# An antibody Fv against a Rhodobacterales cupin domain

The starting design is an antibody Fv that sits with its heavy CDR-H2 loop against a cupin domain protein from Rhodobacterales, while CDR-H3 and the light chain meet a neighbouring acidic patch. All structures and binding effects here are computed predictions, and none has been measured.

Target: MYKTITKAVLALLLSSTLAFAHDGERPTEHKGVSVSDRNALELGAQIPAMEGFQVRIRTVTVEPGGIVAAHDHSTRPGAYFVVRGDGINEYRADGTKVLVPAGTAVLEGREVDHWIVNEGGEAVFFVFDIVPVE

Starting design: VH: EVQLVESGGGLVQPGGSLRLSCAASGFTIGDKDMNWVRQAPGKGLEWVGFIGSFSDYDTTEYSTSVKGRFTISRDNSKNTLYLQMNSLRAEDTAVYYCARSGAFMALRFWGQGTLVTVSS VL: DIQMTQSPSSLSASVGDRVTITCRASSSVNYLHWYQQKPGKAPKLLIYDASKLQSGVPSRFSGSGSGTDYTLTISSLQPEDFATYYCQQTSSTPWTFGQGTKLEIK

Predicted complex (target, then binder):
Amino acid sequence: MYKTITKAVLALLLSSTLAFAHDGERPTEHKGVSVSDRNALELGAQIPAMEGFQVRIRTVTVEPGGIVAAHDHSTRPGAYFVVRGDGINEYRADGTKVLVPAGTAVLEGREVDHWIVNEGGEAVFFVFDIVPVE
Amino acid sequence: EVQLVESGGGLVQPGGSLRLSCAASGFTIGDKDMNWVRQAPGKGLEWVGFIGSFSDYDTTEYSTSVKGRFTISRDNSKNTLYLQMNSLRAEDTAVYYCARSGAFMALRFWGQGTLVTVSS
Amino acid sequence: DIQMTQSPSSLSASVGDRVTITCRASSSVNYLHWYQQKPGKAPKLLIYDASKLQSGVPSRFSGSGSGTDYTLTISSLQPEDFATYYCQQTSSTPWTFGQGTKLEIK
């Protein structure tokens, strides 16, 4: 039964209509997320080729049941480090799902398109990214 | 060219409500940290609050003077920032500016402001 | 809340003078900015992060300081520099402004 339903859904993914059936899994709004300890460094004075960019670092707290909405990193490469929590579920647009335990660093290159669901206790991340100044 | 245009100011009675708008052009409003700043007649600047970009998790922060009465939001489809002001008081009388943050949360781009007068 | 106190509250000066305005925070701050405001106009960012000159701002403006004590300097006043100046910290919310310094022609 389940494999048959999955195959039927995959067959419908060959059409634009079926692509819409999977969009309902991508959360579009953040839930239970707060930010503290914001800091930044302008990179032009550090490395001249990086003029116009900054590195940002923030502490992000995700409540039990919290969601970091779907987003990509095509214009803001970054990383996160899970400081505390019972492991968070990271979902990628390619269908990959992984449990990311505390103590894990995750790189977010330009190809990364993902969202996060915290099904455990309070999770805390250090989040780092490179974005344009201005 | 970045431009910010506030609207929605006017005369309102104490205890009333008013919604201010800030129309943005030259950038996508959800991509930037956006602020409200007010200035009472003849007085200095007072930061009212901000809404963080989508990459700042849409977080909101408010000054103690307005927390619980004012709400900052935006509508990305209209590229517009809002300030919903409830339970207005005479001391809320001010010109209200919207402003976009630049580096280190400095306020780089400003609108011309809209006047709110709270008077019976 | 971090209180920002500017000195002086007002100042009279002549074109060509060197002017210094100070800003003192009630506790140490990491991020301090300076704004200029002319009557009937929105504020304009001059200096960010204590000493960094905003694009399009004349080089006669400079900023310095750290911790609790910050200074805006105008090295040679021009007629267009008569305005009110504000400092602002963005280290801890609420992001507070100083009360302003009105710079008038002598």
């Amino acid at each position: 039964m389940y494999k048959t339903i999955t195959k039927a859904v995959l067959a419908l993914l060959l059409s634009s209509t079926l692509a819409f059936a999977h969009d309902g899994e991508r959360p579009t709004e953040h839930k239970g997320v707060s930010v503290s300890d914001r800091n930044a460094l302008e990179l032009g004075a550090q490395i001249p080729a990086m003029e116009g960019f900054q590195v940002r670092i923030r502490t992000v707290t995700v409540e039990p049941g919290g969601i970091v909405a779907a987003h990509d990193h095509s214009t803001r490469p970054g990383a996160y480090f899970v400081v505390r929590g019972d492991g968070i579920n990271e979902y990628r647009a390619d269908g990959t799902k992984v449990l990311v335990p505390a103590g894990t660093a995750v790189l977010e290159g330009r190809e990364v398109d993902h969202w996060i669901v915290n099904e455990g206790g309070e999770a805390v991340f250090f989040v780092f990214d490179i974005v344009p100044v201005e | 060219e970045v431009q910010l245009v506030e609207s929605g100011g006017g005369l309102v009675q104490p205890g009333g409500s008013l919604r201010l708008s800030c129309a943005a052009s030259g950038f996508t409003i959800g991509d930037k940290d956006m602020n409200w700043v007010r200035q009472a007649p003849g007085k200095g600047l007072e930061w009212v609050g901000f809404i963080g970009s989508f990459s700042d998790y849409d977080t909101t922060e408010y000054s103690t003077s307005v927390k619980g009465r004012f709400t900052i939001s935006r509508d990305n489809s209209k590229n517009t920032l809002y300030l919903q002001m409830n339970s207005l008081r005479a001391e809320d009388t001010a010109v209200y500016y919207c402003a976009r943050s630049g580096a280190f949360m400095a306020l780089r781009f400003w609108g011309q402001g809209t006047l709110v007068t709270v008077s019976s | 809340d971090i209180q920002m106190t500017q000195s002086p509250s007002s100042l009279s000066a002549s074109v060509g003078d060197r002017v210094t305005i100070t800003c003192r925070a009630s506790s140490s701050v990491n991020y301090l900015h300076w704004y200029q405001q002319k009557p009937g106009k929105a504020p304009k960012l001059l200096i960010y992060d204590a000493s960094k000159l905003q694009s399009g701002v004349p080089s006669r403006f400079s900023g310095s300081g750290s911790g609790t004590d910050y200074t805006l300097t105008i090295s040679s006043l021009q007629p267009e520099d008569f305005a009110t100046y504000y400092c602002q910290q963005t280290s801890s919310t609420p992001w507070t402004f100083g009360q302003g310094t009105k710079l008038e022609i002598k």

Numbering runs sequentially along each chain, following no antibody scheme. Binder residues are marked heavy or light; all others belong to the target. Each design is built from, and compared with, the best so far, called the incumbent.

## The histidine, valine and glutamate contacts

Heavy Phe54 packs against His30, Ala69 and His71, and light Lys52 forms a salt bridge with Glu42. What is the predicted binding consequence of heavy Phe54Leu with light Lys52Asn?

A large decline. The leucine keeps only the His30 contacts, the asparagine finds no steady partner, and heavy Asp56 loses its bridge to Arg58. Losing either the ring or the charge could be responsible.

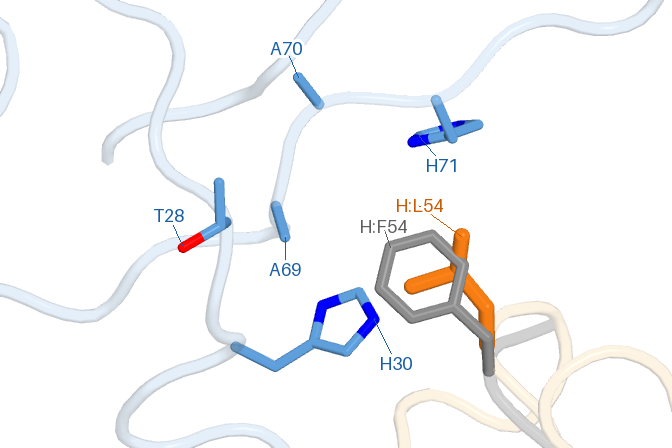
Heavy Phe54Leu near His30, Ala69 and His71, with the old side chain gray, the new one orange and target residues blue. These views use one predicted model apiece and draw its polar contacts as dashes; the text counts only contacts that most of the models share.

Heavy Gly102 makes no steady contact. Is heavy Gly102Ser predicted to be a better, worse or equivalent binder?

Better, and it becomes the incumbent. The serine hydrogen-bonds to Glu134, and light Tyr31 now packs against Asn39. A small hydroxyl probably suits this spot by reaching a polar partner without adding much bulk.

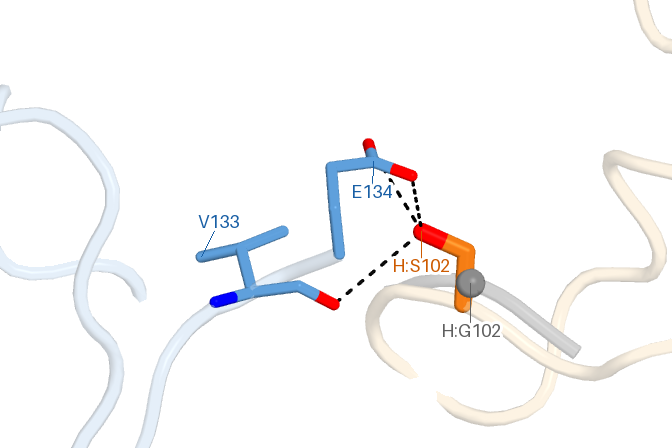
Heavy Gly102Ser beside Val133 and Glu134.

Heavy Tyr57 lies against His30, Val33, Val35, Val60 and Val68, while light Lys52 pairs with Glu42. Which is expected to bind more tightly, the incumbent or a design with heavy Tyr57Arg and light Lys52Arg?

The incumbent, by far. The new design cannot be placed reliably, so its contacts are unknown. The light change conserves charge, which makes the arginine introduced among greasy valines the likelier cause.

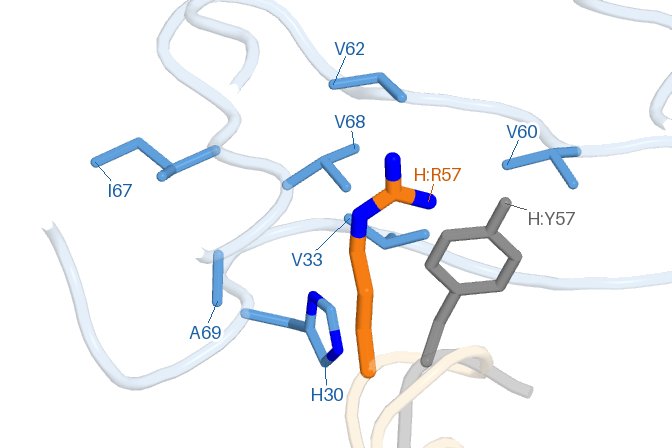
Heavy Tyr57Arg, laid onto the earlier design's pose, near His30, Val33, Val60 and Val68.

## CDR-H3 and the stretch from Asn39 to Glu42

Heavy Phe104 rests on Ala40 and Glu42. Light Tyr31 packs against Asn39 and hydrogen-bonds to it and to the Ala40 backbone. Do heavy Phe104Leu and light Tyr31Phe hurt predicted binding?

No, they help, and both are carried forward. The leucine touches only Ala40 and the phenylalanine only Asn39, so their own contacts do not explain the gain. Heavy Arg100 now bridges to Glu134 and heavy Ala103 meets Glu42, suggesting that the loop settles more favorably.

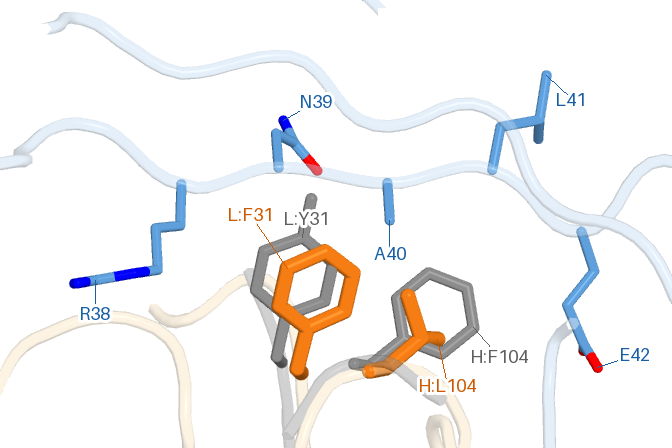
Heavy Phe104Leu and light Tyr31Phe along the target from Arg38 to Glu42.

Heavy Ala103 touches Glu42 and Val133, and light Lys52 still pairs with Glu42. What do heavy Ala103Ser and light Lys52Arg do to modelled binding?

Essentially nothing, so the incumbent stays. The serine bonds to the Glu134 backbone, and the arginine bridges to Glu42 and Glu51. Heavy Lys32 swaps its backbone bond with Glu134 for a salt bridge, while heavy Arg108 lets go of that residue. The gains and losses seem to cancel.

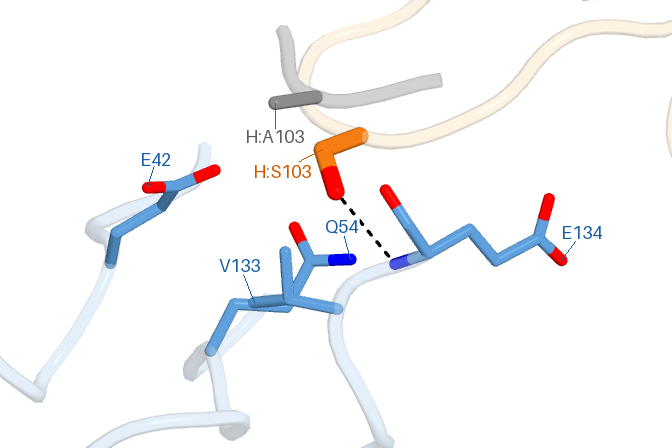
Heavy Ala103Ser among Glu42, Gln54, Val133 and Glu134.

Heavy Leu104 contacts just Ala40. Does heavy Leu104Tyr come out better, worse or equivalent in predicted binding?

Equivalent, and it is not kept. The tyrosine spreads across Ala40, Leu41 and Glu42 and bonds to the Glu42 backbone. A large ring evidently fits here, but its extra contacts bring no clear benefit.

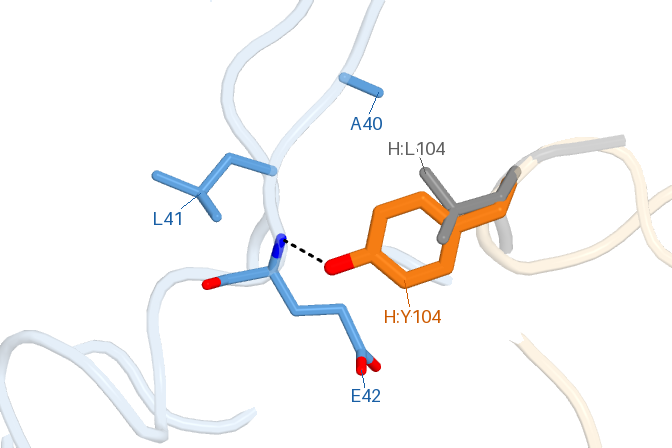
Heavy Leu104Tyr beside Ala40, Leu41 and Glu42.

## CDR-H2 against the arginines and valines

Heavy Asp56 forms salt bridges with Arg38 and Arg58. Which should bind more tightly in the model, the incumbent or heavy Asp56Glu?

Neither; they look alike, and the aspartate stays. The longer glutamate keeps both bridges and adds Arg56, while heavy Phe50 meets Arg38. Negative charge probably matters more than reach in this basic cluster.

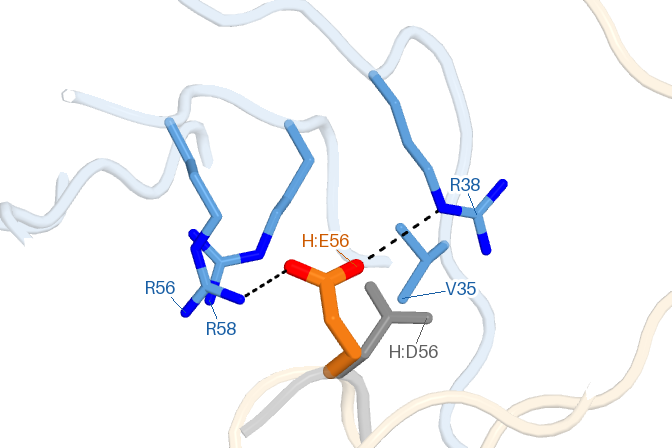
Heavy Asp56Glu facing Arg38, Arg56 and Arg58.

Heavy Phe54 touches His30 and Ala69, heavy Tyr57 covers His30 and the valines, and light Tyr48 packs against and hydrogen-bonds to Glu42. Does combining heavy Phe54Leu, heavy Tyr57Asp and light Tyr48Arg hurt predicted binding?

Yes, severely. No dependable pose emerges. Three aromatic rings go at once, so no single change can be blamed, although a carboxylate should be poorly suited to the valine patch.

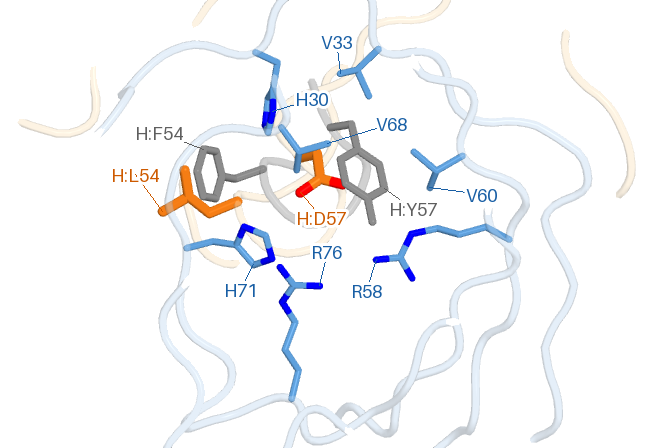
Heavy Tyr57Asp and heavy Phe54Leu with His30, Val33, Val60, Val68 and His71.

In the incumbent, heavy Tyr57 covers that same patch, and heavy Ser102 bonds to Glu134. What is the expected effect on binding of heavy Tyr57Asp with heavy Ser102Arg?

A steep decline. The aspartate reaches only His30 and Val33. The arginine bridges to Glu42 and Glu134, but heavy Arg108 loses Glu134, and heavy Phe54 loses its backbone bond to His30. The new salt bridges apparently cannot offset these losses and the uncovered valines.

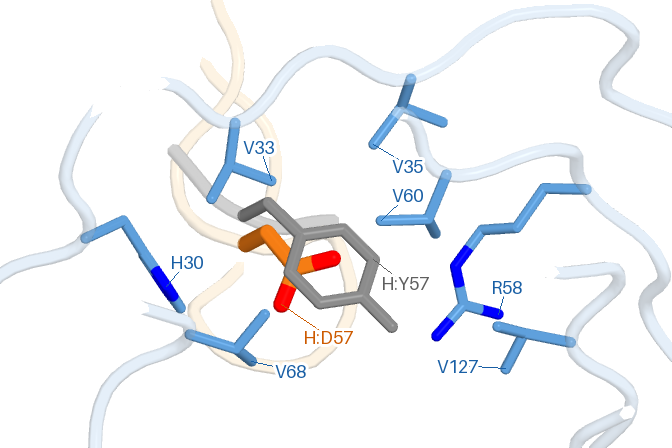
Heavy Tyr57Asp near His30, Val33, Val35, Val60 and Val68.

Heavy Asp56 pairs with Arg38 and Arg58, and light Tyr48 engages Glu42. Is a design with heavy Asp56Trp and light Tyr48His a better, worse or equivalent binder by prediction?

Worse. The histidine preserves the Glu42 contacts. The tryptophan lies against Arg38, Arg56 and Arg58 but cannot form salt bridges, and extra packing from heavy Phe50 and heavy Tyr57 does not compensate. The missing charge is the likelier cause.

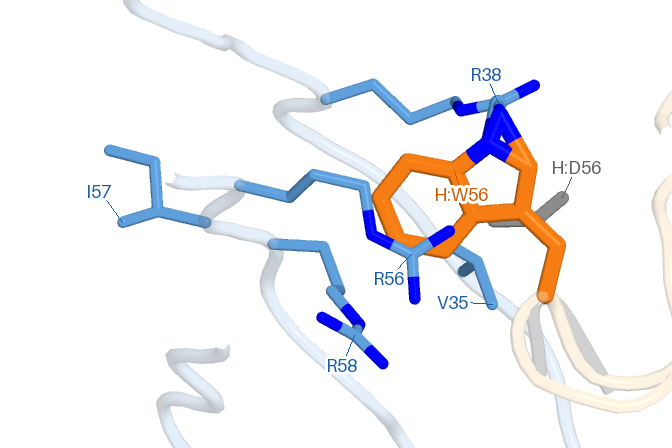
Heavy Asp56Trp beside Arg38, Arg56 and Arg58.

## CDR-H3 and its neighbouring loops

Heavy Lys32 packs against Glu134 and bonds to its backbone, heavy Ala103 touches Glu42 and Val133, and heavy Ala106 has no steady partner. Which is predicted to bind more tightly, the incumbent or a design with heavy Lys32Tyr, Ala103Ile and Ala106Gly?

The new design, which takes over with all three changes. The isoleucine packs along Arg38, Asn39 and Ala40, the tyrosine only grazes Glu134, and the glycine makes no lasting contact. Heavy Leu104 gains Gln54 and heavy Met105 gains Val133, while light Tyr48 leaves Glu42. Better nonpolar packing across the loop may explain the gain, but the changes cannot be separated.

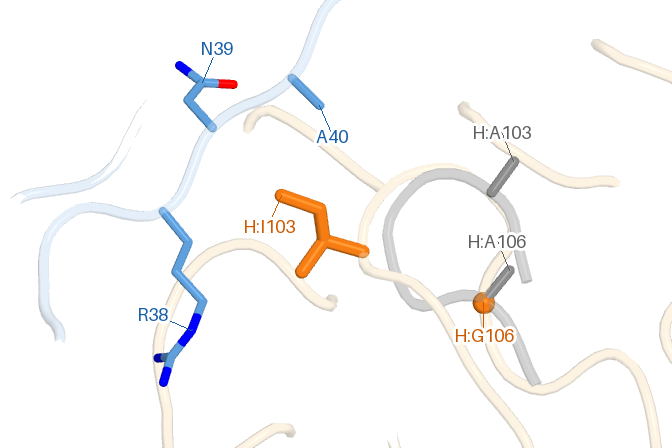
Heavy Ala103Ile and heavy Ala106Gly, with the old binder laid onto the new pose, shown with Arg38, Asn39 and Ala40.

Heavy Phe109 only brushes Glu134. Does heavy Phe109Ile hurt computed binding?

No, it is essentially unchanged, and the incumbent remains. The isoleucine has no steady contact, so this position is probably too peripheral to matter much.

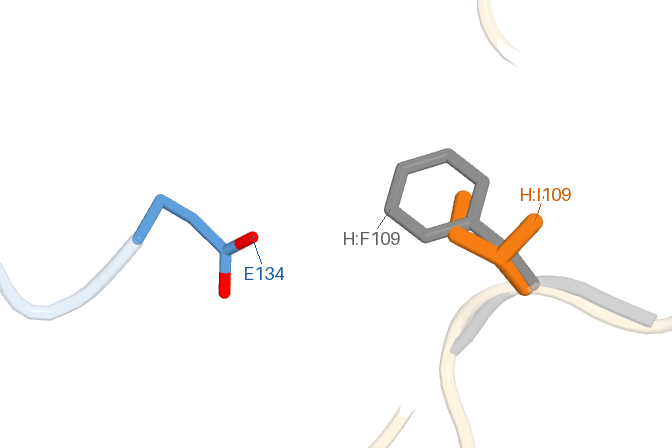
Heavy Phe109Ile shown with Glu134.

Heavy Leu104 now packs against Glu42, Gln54 and Val133, and light Phe31 against Asn39 and Ala40. What is the predicted effect of restoring the starting residues with heavy Leu104Phe and light Phe31Tyr?

A decline. The phenylalanine misses Gln54, and the tyrosine scarcely reaches Ala40. Light Lys52 loses its Glu42 bridge, though an unfavorable approach of light Asp49 to Glu42 also disappears. The leucine and phenylalanine pair seems to seat better, but which partner matters more is unresolved.

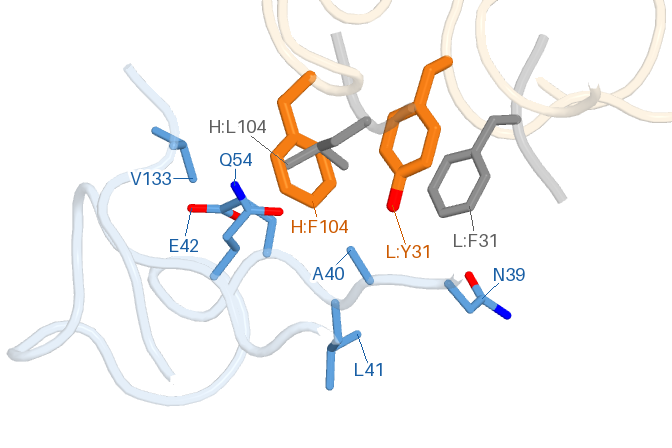
Heavy Leu104Phe and light Phe31Tyr near Asn39, Ala40, Glu42, Gln54 and Val133.

Heavy Tyr57 spans His30 and the valines, and heavy Leu104 meets Glu42, Gln54 and Val133. Do heavy Tyr57Leu and Leu104Lys give a better, worse or equivalent binder in the model?

A far worse one. The leucine keeps most of the patch but misses Val68, and the lysine touches only Asn39, forming no salt bridge. Heavy Ile103 and heavy Met105 shift partners, and light Phe31 leaves Ala40. Either thinner coverage of the valines or a rearranged CDR-H3 could be responsible.

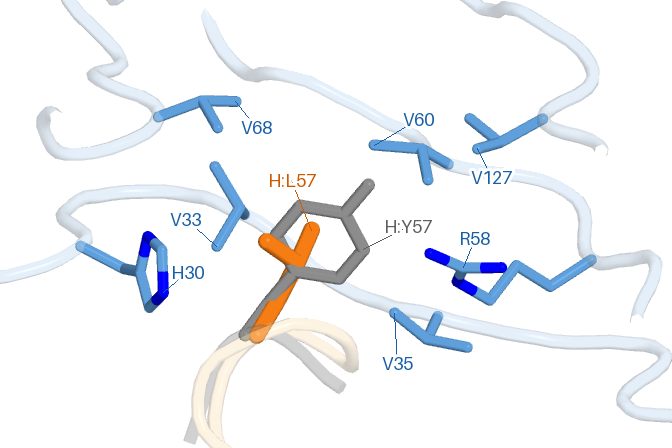
Heavy Tyr57Leu among His30, Val33, Val35, Val60 and Val68.

## What this target wants

The best design carries heavy Lys32Tyr, Gly102Ser, Ala103Ile, Phe104Leu and Ala106Gly, plus light Tyr31Phe. It is predicted to bind far better than the start, with a confidently modelled interface.

Final design: VH: EVQLVESGGGLVQPGGSLRLSCAASGFTIGDYDMNWVRQAPGKGLEWVGFIGSFSDYDTTEYSTSVKGRFTISRDNSKNTLYLQMNSLRAEDTAVYYCARSSILMGLRFWGQGTLVTVSS VL: DIQMTQSPSSLSASVGDRVTITCRASSSVNFLHWYQQKPGKAPKLLIYDASKLQSGVPSRFSGSGSGTDYTLTISSLQPEDFATYYCQQTSSTPWTFGQGTKLEIK

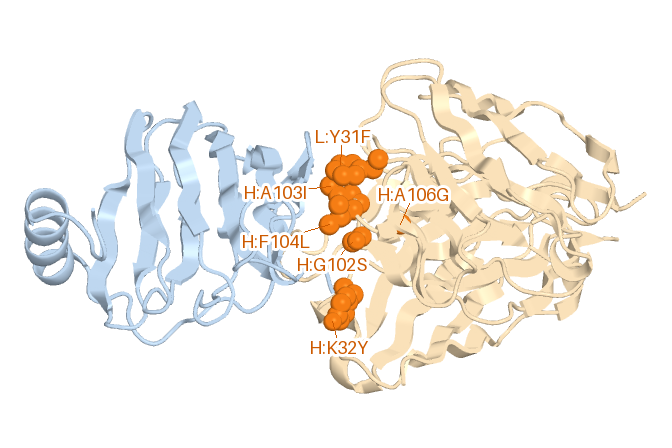
The whole final complex, with the target pale blue, the binder pale orange and side chains that differ from the start as orange spheres.

The predictions favor an aromatic CDR-H2, with heavy Phe54 against His30 and Ala69 and heavy Tyr57 across the valines. Every design replacing either fares far worse, though always with other changes present. Heavy 56 appears to need an acid facing the arginines, and aspartate and glutamate serve about equally.

In CDR-H3, they favor nonpolar packing from heavy Ile103 and Leu104, alongside light Phe31. Serine is preferred to glycine at heavy 102, although its hydrogen bond is not among the final contacts. Positive side chains meet the target's acids: heavy Arg100 and Arg108 at Glu134, and light Lys52 at Glu42.

The predictions argue against putting charge on the valine patch, removing the acid from the arginine cluster, or assuming that extra contacts alone mean tighter binding.